# Designing a nanobody against an archaeal thioredoxin

Target, thioredoxin from Archaea: MAYKTLTPDNFTNLVNDSKVPVIIDFFADWCGPCKLMTPIFDKLSNVYDGKLNFLKLDTDAHPELAGRFSVQGIPSLIVLNNGSEVGRIVGFAPEQILKQRIDSIIKGL

Starting nanobody, numbered sequentially along the chain: DVQLQASGGGSVQAGGSLRLSCVASQNIVRFAALGWYRQVPGSQRERVALIWDEHTKYAGSVEGRFTISRDNAKNSIYLQMNNLKPEDSAVYYCRAMGDGLYWGQGTQVTVSS

Predicted structure:
């Protein structure tokens, strides 16, 4: 898998210091739709290798960090560029829809 | 609109046991998941135990020593803490998740060596 686990300890390294935009999948173990999206997220992490870094954040393990992004529902995908949010996708979507929405968000970056 | 009241904290010597309780003002079956968290000064809250459906999950540092449980009829969540260590000293919070996000008031656990 090409995605990395985001935690408070590695946030600066993986997000603030990233040379490319990052996309963060906010999930929890009790979230059925999150589990359905994990294999899609993993596949897309290989599709965007070198262009977009894929990260996952366990919202139950790190509730304060998740709260900094005002995540109101999961799964949520949030795209950051230079530490600033440039778009988000809320809720489960199939692979083709996710790819289309990600491409729309990162276009022109 | 949902209140969680945690209790059962206190002081205990290492090797001892405590049982934390958390009573909800609403029916706990409405939530997707219930959990216990703890916080030491200067750190963020860390997840200690999680229960959802028939599943449980524990922090590695407490596995085999702590047991989360629920009693739907009493709208209560419990944390049985056995073989306590000084490192378990913290403020413990219960949390309800999935139909809103709610924190209980903290209850202090102090384990002396």
């Amino acid at each position: 898998m090409a995605y990395k686990t985001l935690t408070p300890d590695n946030f600066t390294n993986l997000v603030n210091d990233s040379k490319v935009p990052v996309i963060i999948d906010f999930f929890a173990d009790w979230c059925g739709p999150c589990k359905l999206m994990t294999p899609i997220f993993d596949k897309l992490s290989n599709v965007y290798d070198g262009k977009l870094n894929f990260l996952k954040l366990d919202t139950d393990a790190h509730p304060e960090l998740a709260g900094r992004f005002s995540v109101q529902g999961i799964p949520s995908l949030i795209v950051l560029n230079n530490g600033s949010e440039v778009g988000r996708i809320v809720g489960f979507a199939p692979e083709q829809i996710l790819k289309q929405r990600i491409d729309s968000i990162i276009k022109g970056l | 609109d949902v209140q969680l009241q945690a209790s059962g904290g206190g002081s205990v010597q290492a090797g001892g046991s405590l049982r934390l309780s958390c009573v909800a003002s609403q029916n706990i079956v409405r939530f997707a998941a219930l959990g216990w968290y703890r916080q030491v000064p200067g750190s963020q809250r860390e997840r200690v135990a999680l229960i959802w459906d028939e599943h449980t999950k524990y922090a590695g540092s407490v596995e085999g020593r702590f047991t989360i449980s629920r009693d739907n009829a009493k709208n209560s969540i419990y944390l049985q803490m056995n073989n306590l260590k000084p490192e378990d000293s913290a403020v413990y919070y219960c949390r309800a998740m999935g139909d809103g996000l709610y924190w209980g008031q903290g209850t202090q656990v102090t384990v002396s060596s």

All structures and binding effects described here come from computation, not experiment.

## Design 1: alanine 33 to proline

What does proline do at this position in the nanobody's CDR1 loop?

Result: The swap is predicted to diminish binding. Neither this design nor the start has a reliable placement on the target, so contacts cannot explain the difference. Ala33 stays.

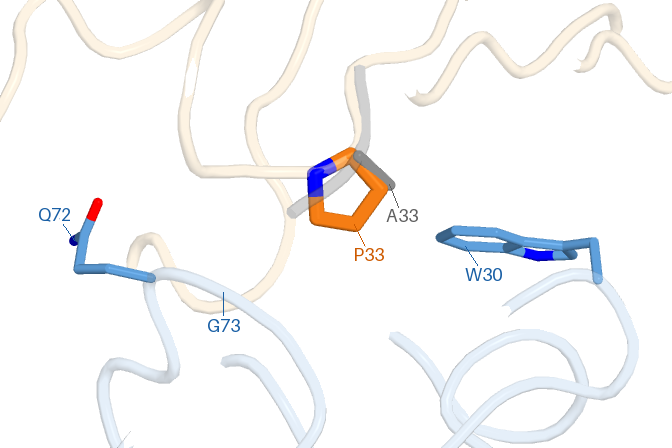
Alanine 33 to proline near target Trp30, Gln72 and Gly73, with the old binder overlaid on the new pose (old side chain gray, new orange, target blue). In every panel, a dashed line is a polar contact in that particular model; the text counts only contacts that most of the models share.

## Design 2: aspartate 99 to asparagine

What happens when this CDR3 residue loses its negative charge?

Result: Predicted affinity rises, making this the best design so far, and Asn99 is kept. The nanobody now has a credible placement, though Asn99 makes no consistent target contact. Removing the charge may help indirectly, since the target surface it approaches includes acidic Asp29 and Asp60.

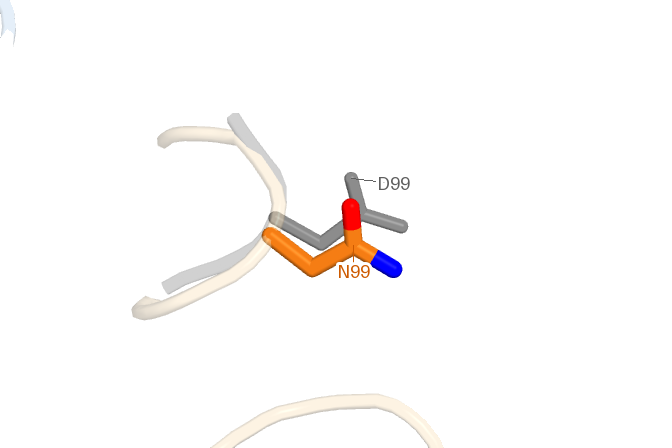
Aspartate 99 to asparagine, with no target residue near enough to draw.

## Design 3: leucine 50 to tyrosine, arginine 95 to leucine

How does an aromatic ring in CDR2 combine with a hydrophobic residue in CDR3?

Result: The pair comes out far behind in the prediction and is dropped. Binder Leu50 rested against target Trp30, and binder Arg95 formed a salt bridge with target Asp60. Afterward, the placement is uncertain. Leucine cannot form that bridge and tyrosine adds bulk, so either could be responsible.

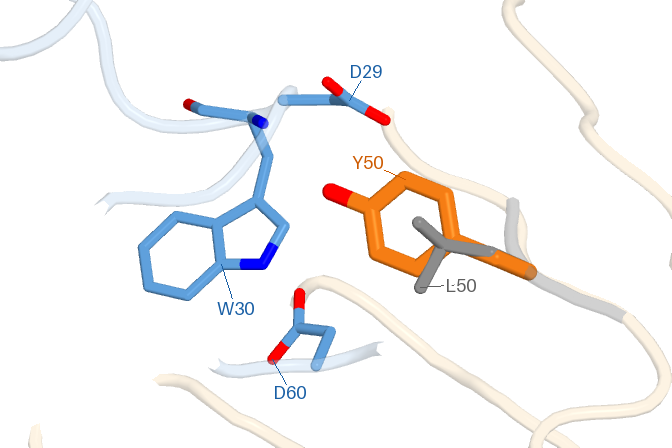
Leucine 50 to tyrosine, overlaid on the earlier pose beside target Asp29, Trp30 and Asp60.

## Design 4: alanine 32 to leucine, leucine 50 to alanine

What if CDR1 gains bulk while CDR2 gives some up?

Result: Predicted affinity is about unchanged, and neither swap is kept. Binder Leu32 touches target Trp30 as Ala32 did, while Ala50 loses the contact Leu50 had with that ring. The effects may cancel, or both may be small.

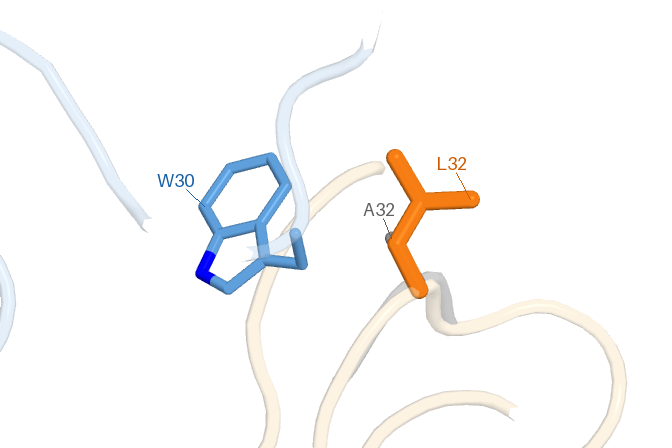
Alanine 32 to leucine beside target Trp30.

## Design 5: glycine 98 to glutamine

How does CDR3 respond to a polar side chain here?

Result: The predicted effect is negative, so Gly98 stays. This binder glycine only grazes target Trp30, and with glutamine the model finds no dependable arrangement. The loop may need glycine's small size or backbone freedom.

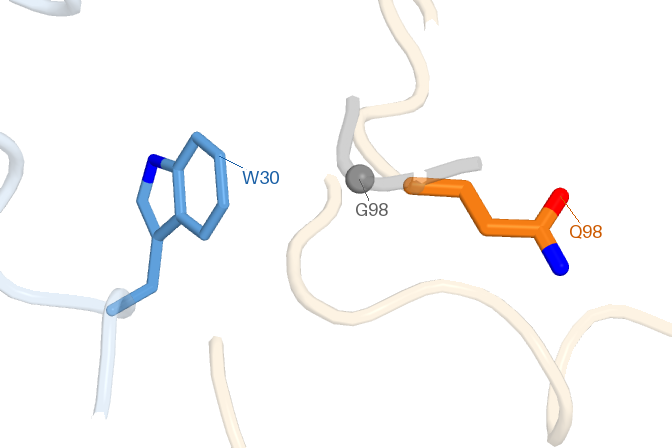
Glycine 98 to glutamine beside target Trp30.

## Design 6: leucine 101 to phenylalanine

What does an aromatic side chain do at this CDR3 position?

Result: The swap is predicted to boost binding greatly, and Phe101 joins Asn99 in the best design so far. Leu101 had no lasting target contact, whereas Phe101 nestles against target Trp30, Gln72 and Ile74. Its broad, flat ring probably covers this partly hydrophobic patch better than leucine can. Around target Asp60, binder Leu50 comes into contact while Arg47 and Met97 draw away.

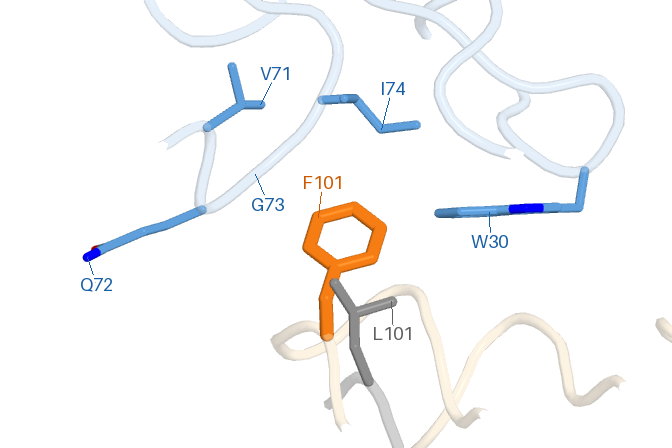
Leucine 101 to phenylalanine among target Trp30, Val71, Gln72, Gly73 and Ile74.

## Design 7: glycine 98 to serine, phenylalanine 101 to isoleucine

How do a small polar residue and a branched hydrophobic one fare in CDR3?

Result: Predicted affinity falls sharply, and both swaps are discarded. Binder Gly98 skimmed target Trp30, and Phe101 lay against Trp30, Gln72 and Ile74; the new design has no trustworthy placement. Losing the ring, restricting the loop, or both could explain this.

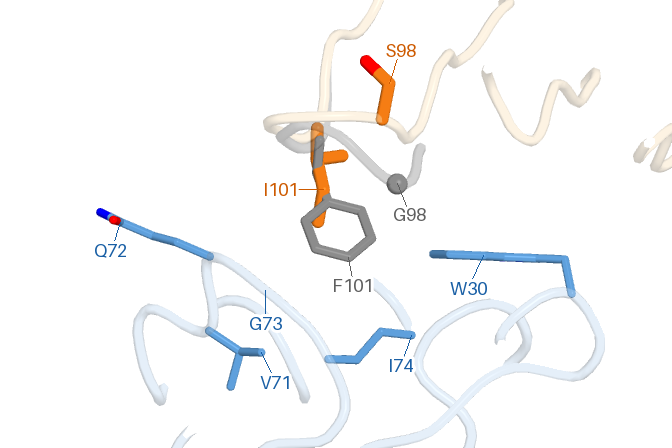
Glycine 98 to serine and phenylalanine 101 to isoleucine, overlaid on the earlier pose near target Trp30 and Val71 through Ile74.

## Design 8: leucine 34 to methionine

What follows from a more flexible hydrophobic side chain in CDR1?

Result: This design lands far behind in the prediction, so Leu34 remains. Neither side chain consistently touches the target, but binder Ala32 loses target Trp30 and binder Arg47 reaches target Asp60. Leu34 may hold CDR1 in shape from within the nanobody.

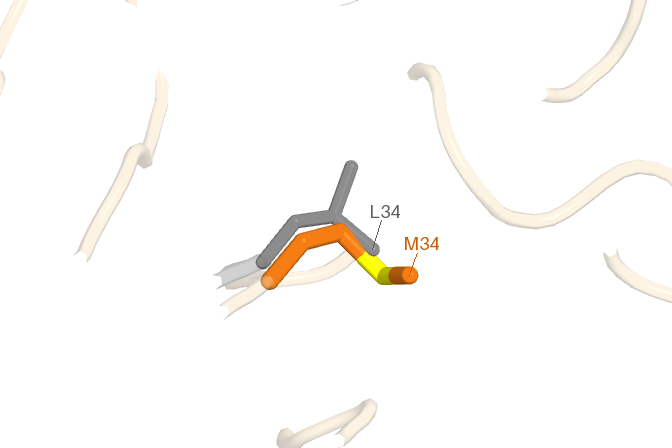
Leucine 34 to methionine, with no target residue near enough to draw.

## Design 9: arginine 95 to glutamine

What happens when this CDR3 position stays polar but becomes neutral?

Result: The predicted effect is strongly negative, and Arg95 is retained. Glutamine is shorter and uncharged, so it cannot reproduce the salt bridge to target Asp60, and the placement becomes unreliable. With the leucine in design 3, this suggests that the charge pair anchors the interface.

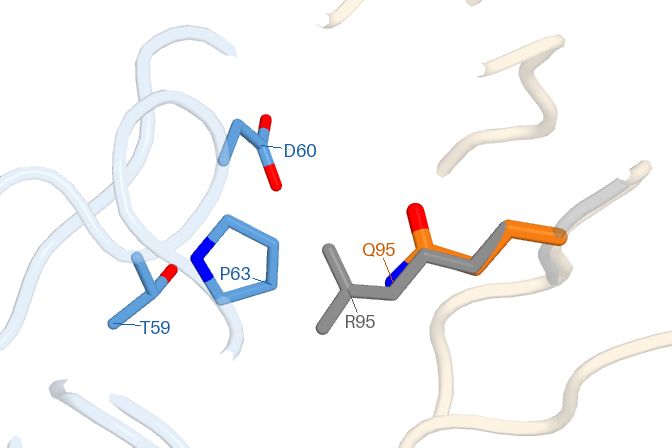
Arginine 95 to glutamine, overlaid on the earlier pose near target Thr59, Asp60 and Pro63.

## Design 10: methionine 97 to isoleucine, glycine 98 to aspartate

How do branching and a negative charge affect these CDR3 neighbors?

Result: Together they are predicted to diminish binding greatly and are dropped. Binder Met97 leaned on target Trp30, with Gly98 at the ring's fringe; now no clear arrangement emerges. Isoleucine may fit less well than flexible methionine, and aspartate adds charge and bulk beside the ring. Their effects cannot be separated.

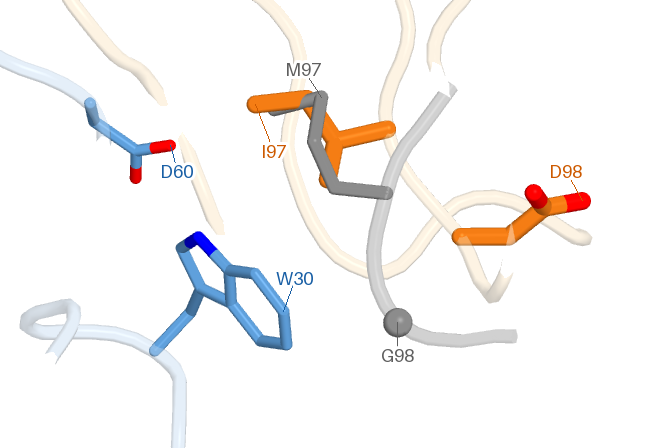
Methionine 97 to isoleucine and glycine 98 to aspartate near target Trp30 and Asp60.

## Design 11: tryptophan 52 to histidine, phenylalanine 101 to leucine

What do smaller side chains do at these CDR2 and CDR3 positions?

Result: Predicted affinity drops steeply, and neither swap is kept. Binder Trp52 covered target Asp29 and Trp30, while Phe101 met Trp30, Gln72 and Ile74. The model can no longer place the nanobody with confidence. Restoring Leu101 undoes design 6 and probably contributes, leaving histidine's share unknown.

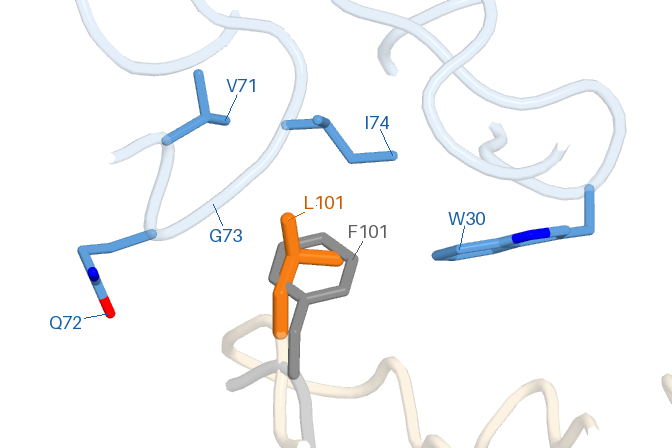
Phenylalanine 101 to leucine near target Trp30 and Val71 through Ile74.

## Design 12: leucine 50 to aspartate

How does an acidic residue fare at this CDR2 position?

Result: The design comes out far behind in the prediction, so Leu50 stays. That leucine sat against target Asp60, and with aspartate the placement turns doubtful. Repulsion between the neighboring negative charges is a likely cause.

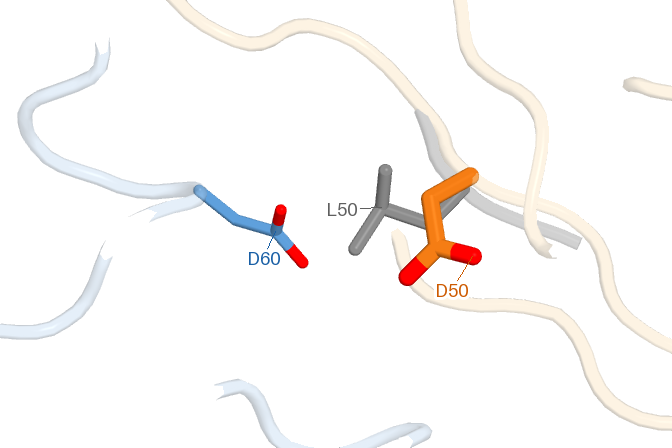
Leucine 50 to aspartate, overlaid on the earlier pose beside target Asp60.

## Design 13: alanine 32 to serine, leucine 50 to isoleucine

What comes of adding a hydroxyl in CDR1 and moving a branch in CDR2?

Result: The predicted effect is positive, and both swaps carry forward in the best design so far. Binder Ser32 touches target Trp30 and Ile50 touches target Asp60, just as their predecessors did. These contacts do not explain the gain. A subtly better fit is possible, but neither swap can be credited alone.

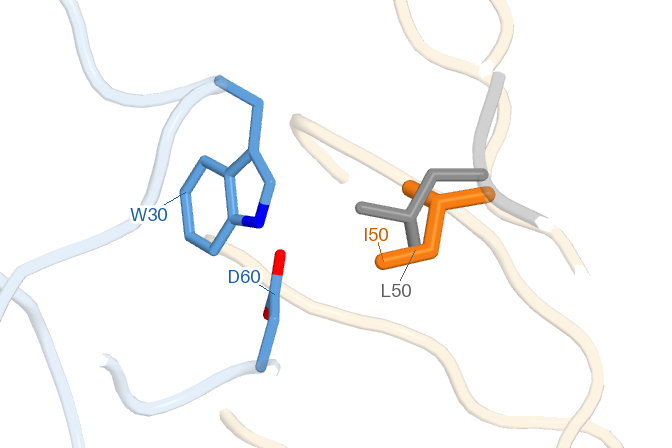
Leucine 50 to isoleucine near target Trp30 and Asp60.

## Design 14: tryptophan 52 to tyrosine, glycine 100 to arginine

How does a different CDR2 ring combine with a positive charge in CDR3?

Result: Predicted affinity falls a long way, and the pair is discarded. Binder Tyr52 keeps Trp52's contact with target Trp30 but loses Asp29. Gly100 had a backbone-to-backbone hydrogen bond with target Gln72; Arg100 also bonds to Gln72, and Phe101 now makes a backbone pairing there and touches target Thr59. Binder Arg47 replaces Ile50 against target Asp60. The new contacts apparently fail to offset the smaller ring or a shifted loop.

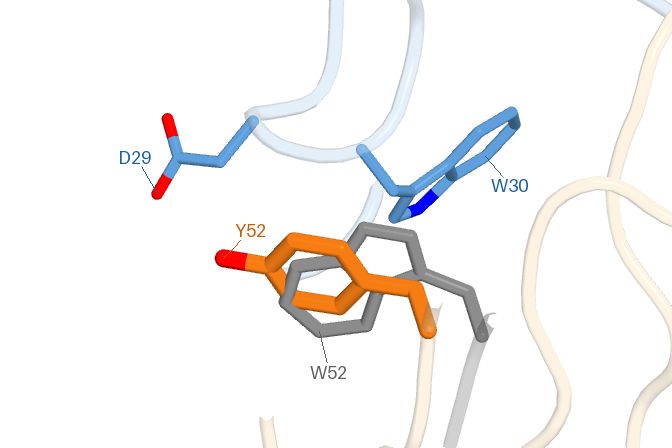
Tryptophan 52 to tyrosine beside target Asp29 and Trp30.

## Design 15: methionine 97 to tryptophan

What does a large ring do at this CDR3 position?

Result: The swap is predicted to diminish binding substantially, so Met97 remains. Binder Trp97 keeps methionine's contact with target Trp30 and also reaches Asp60. However, binder Arg95 loses its salt bridge to Asp60, Ile50 loses Asp60, and Phe101 leaves Trp30. Binder Arg47 takes over the bridge, seemingly without compensating. The ring probably crowds out well-placed neighbors.

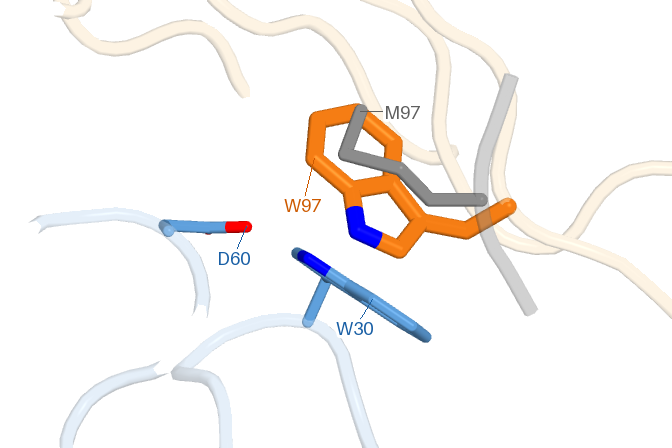
Methionine 97 to tryptophan near target Trp30 and Asp60.

## Design 16: phenylalanine 101 to serine

How does a small polar side chain fare at this CDR3 position?

Result: The predicted effect is heavily negative, and Phe101 stays. In the best design so far, its ring lies against target Trp30, Val71, Gln72 and Ile74, while Ser101 keeps no stable contact. Serine is presumably too small and polar to cover this patch.

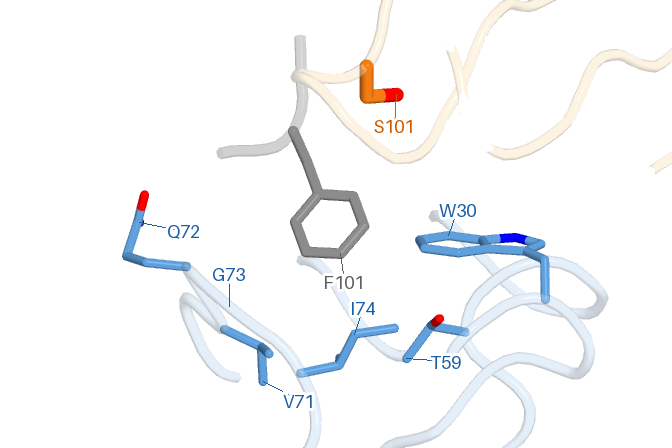
Phenylalanine 101 to serine near target Trp30, Thr59 and Val71 through Ile74.

## What this target wants from a binder

Design 13 is the best overall, carrying Ser32, Ile50, Asn99 and Phe101. It comes out far ahead of the start in the prediction, with moderate confidence in its modelled interface.

Final nanobody: DVQLQASGGGSVQAGGSLRLSCVASQNIVRFSALGWYRQVPGSQRERVAIIWDEHTKYAGSVEGRFTISRDNAKNSIYLQMNNLKPEDSAVYYCRAMGNGFYWGQGTQVTVSS

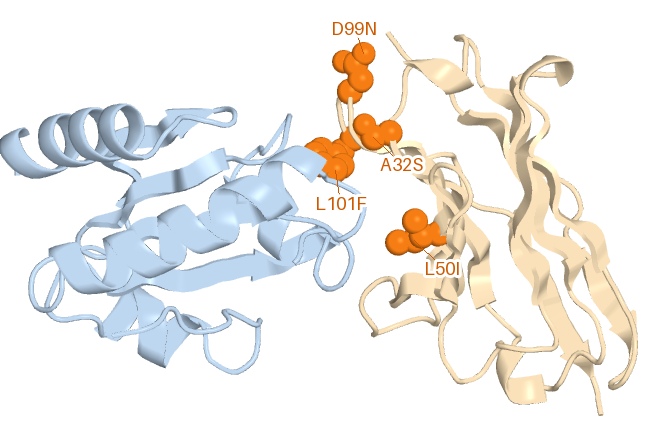
The final complex, with the target pale blue, the binder pale orange and side chains differing from the start as orange spheres.

The predictions favor surrounding target Trp30 with binder Ser32, Ala33, Trp52, Met97 and Phe101. Phenylalanine at 101, which also reaches target Val71, Gln72 and Ile74, is the best-supported choice, as designs with aliphatic or small polar residues there trail it. Flexible methionine suits 97, and tryptophan appears to suit 52, though it was only replaced in paired swaps.

At target Asp60, they favor a positive partner, binder Arg95, which also hydrogen-bonds to the target Thr59 backbone, and an uncharged aliphatic neighbor such as Ile50. In CDR3 they prefer glycine at 98, neutral asparagine at 99 and, less certainly, glycine at 100 for backbone pairing with target Gln72.

Other modelled contacts were never varied. Binder Lys57 and Arg45 form salt bridges with target Asp29 and Glu64, respectively, and binder Gln44 also touches Glu64. Framework Tyr37 and Trp103 rest on target Pro63, with Tyr37 hydrogen-bonding to the Asp60 backbone.

The predictions argue against acidic residues at binder positions 50 and 99, neutralizing Arg95, a bulky ring at 97, and methionine in place of Leu34, even though that leucine makes no steady contact with the target.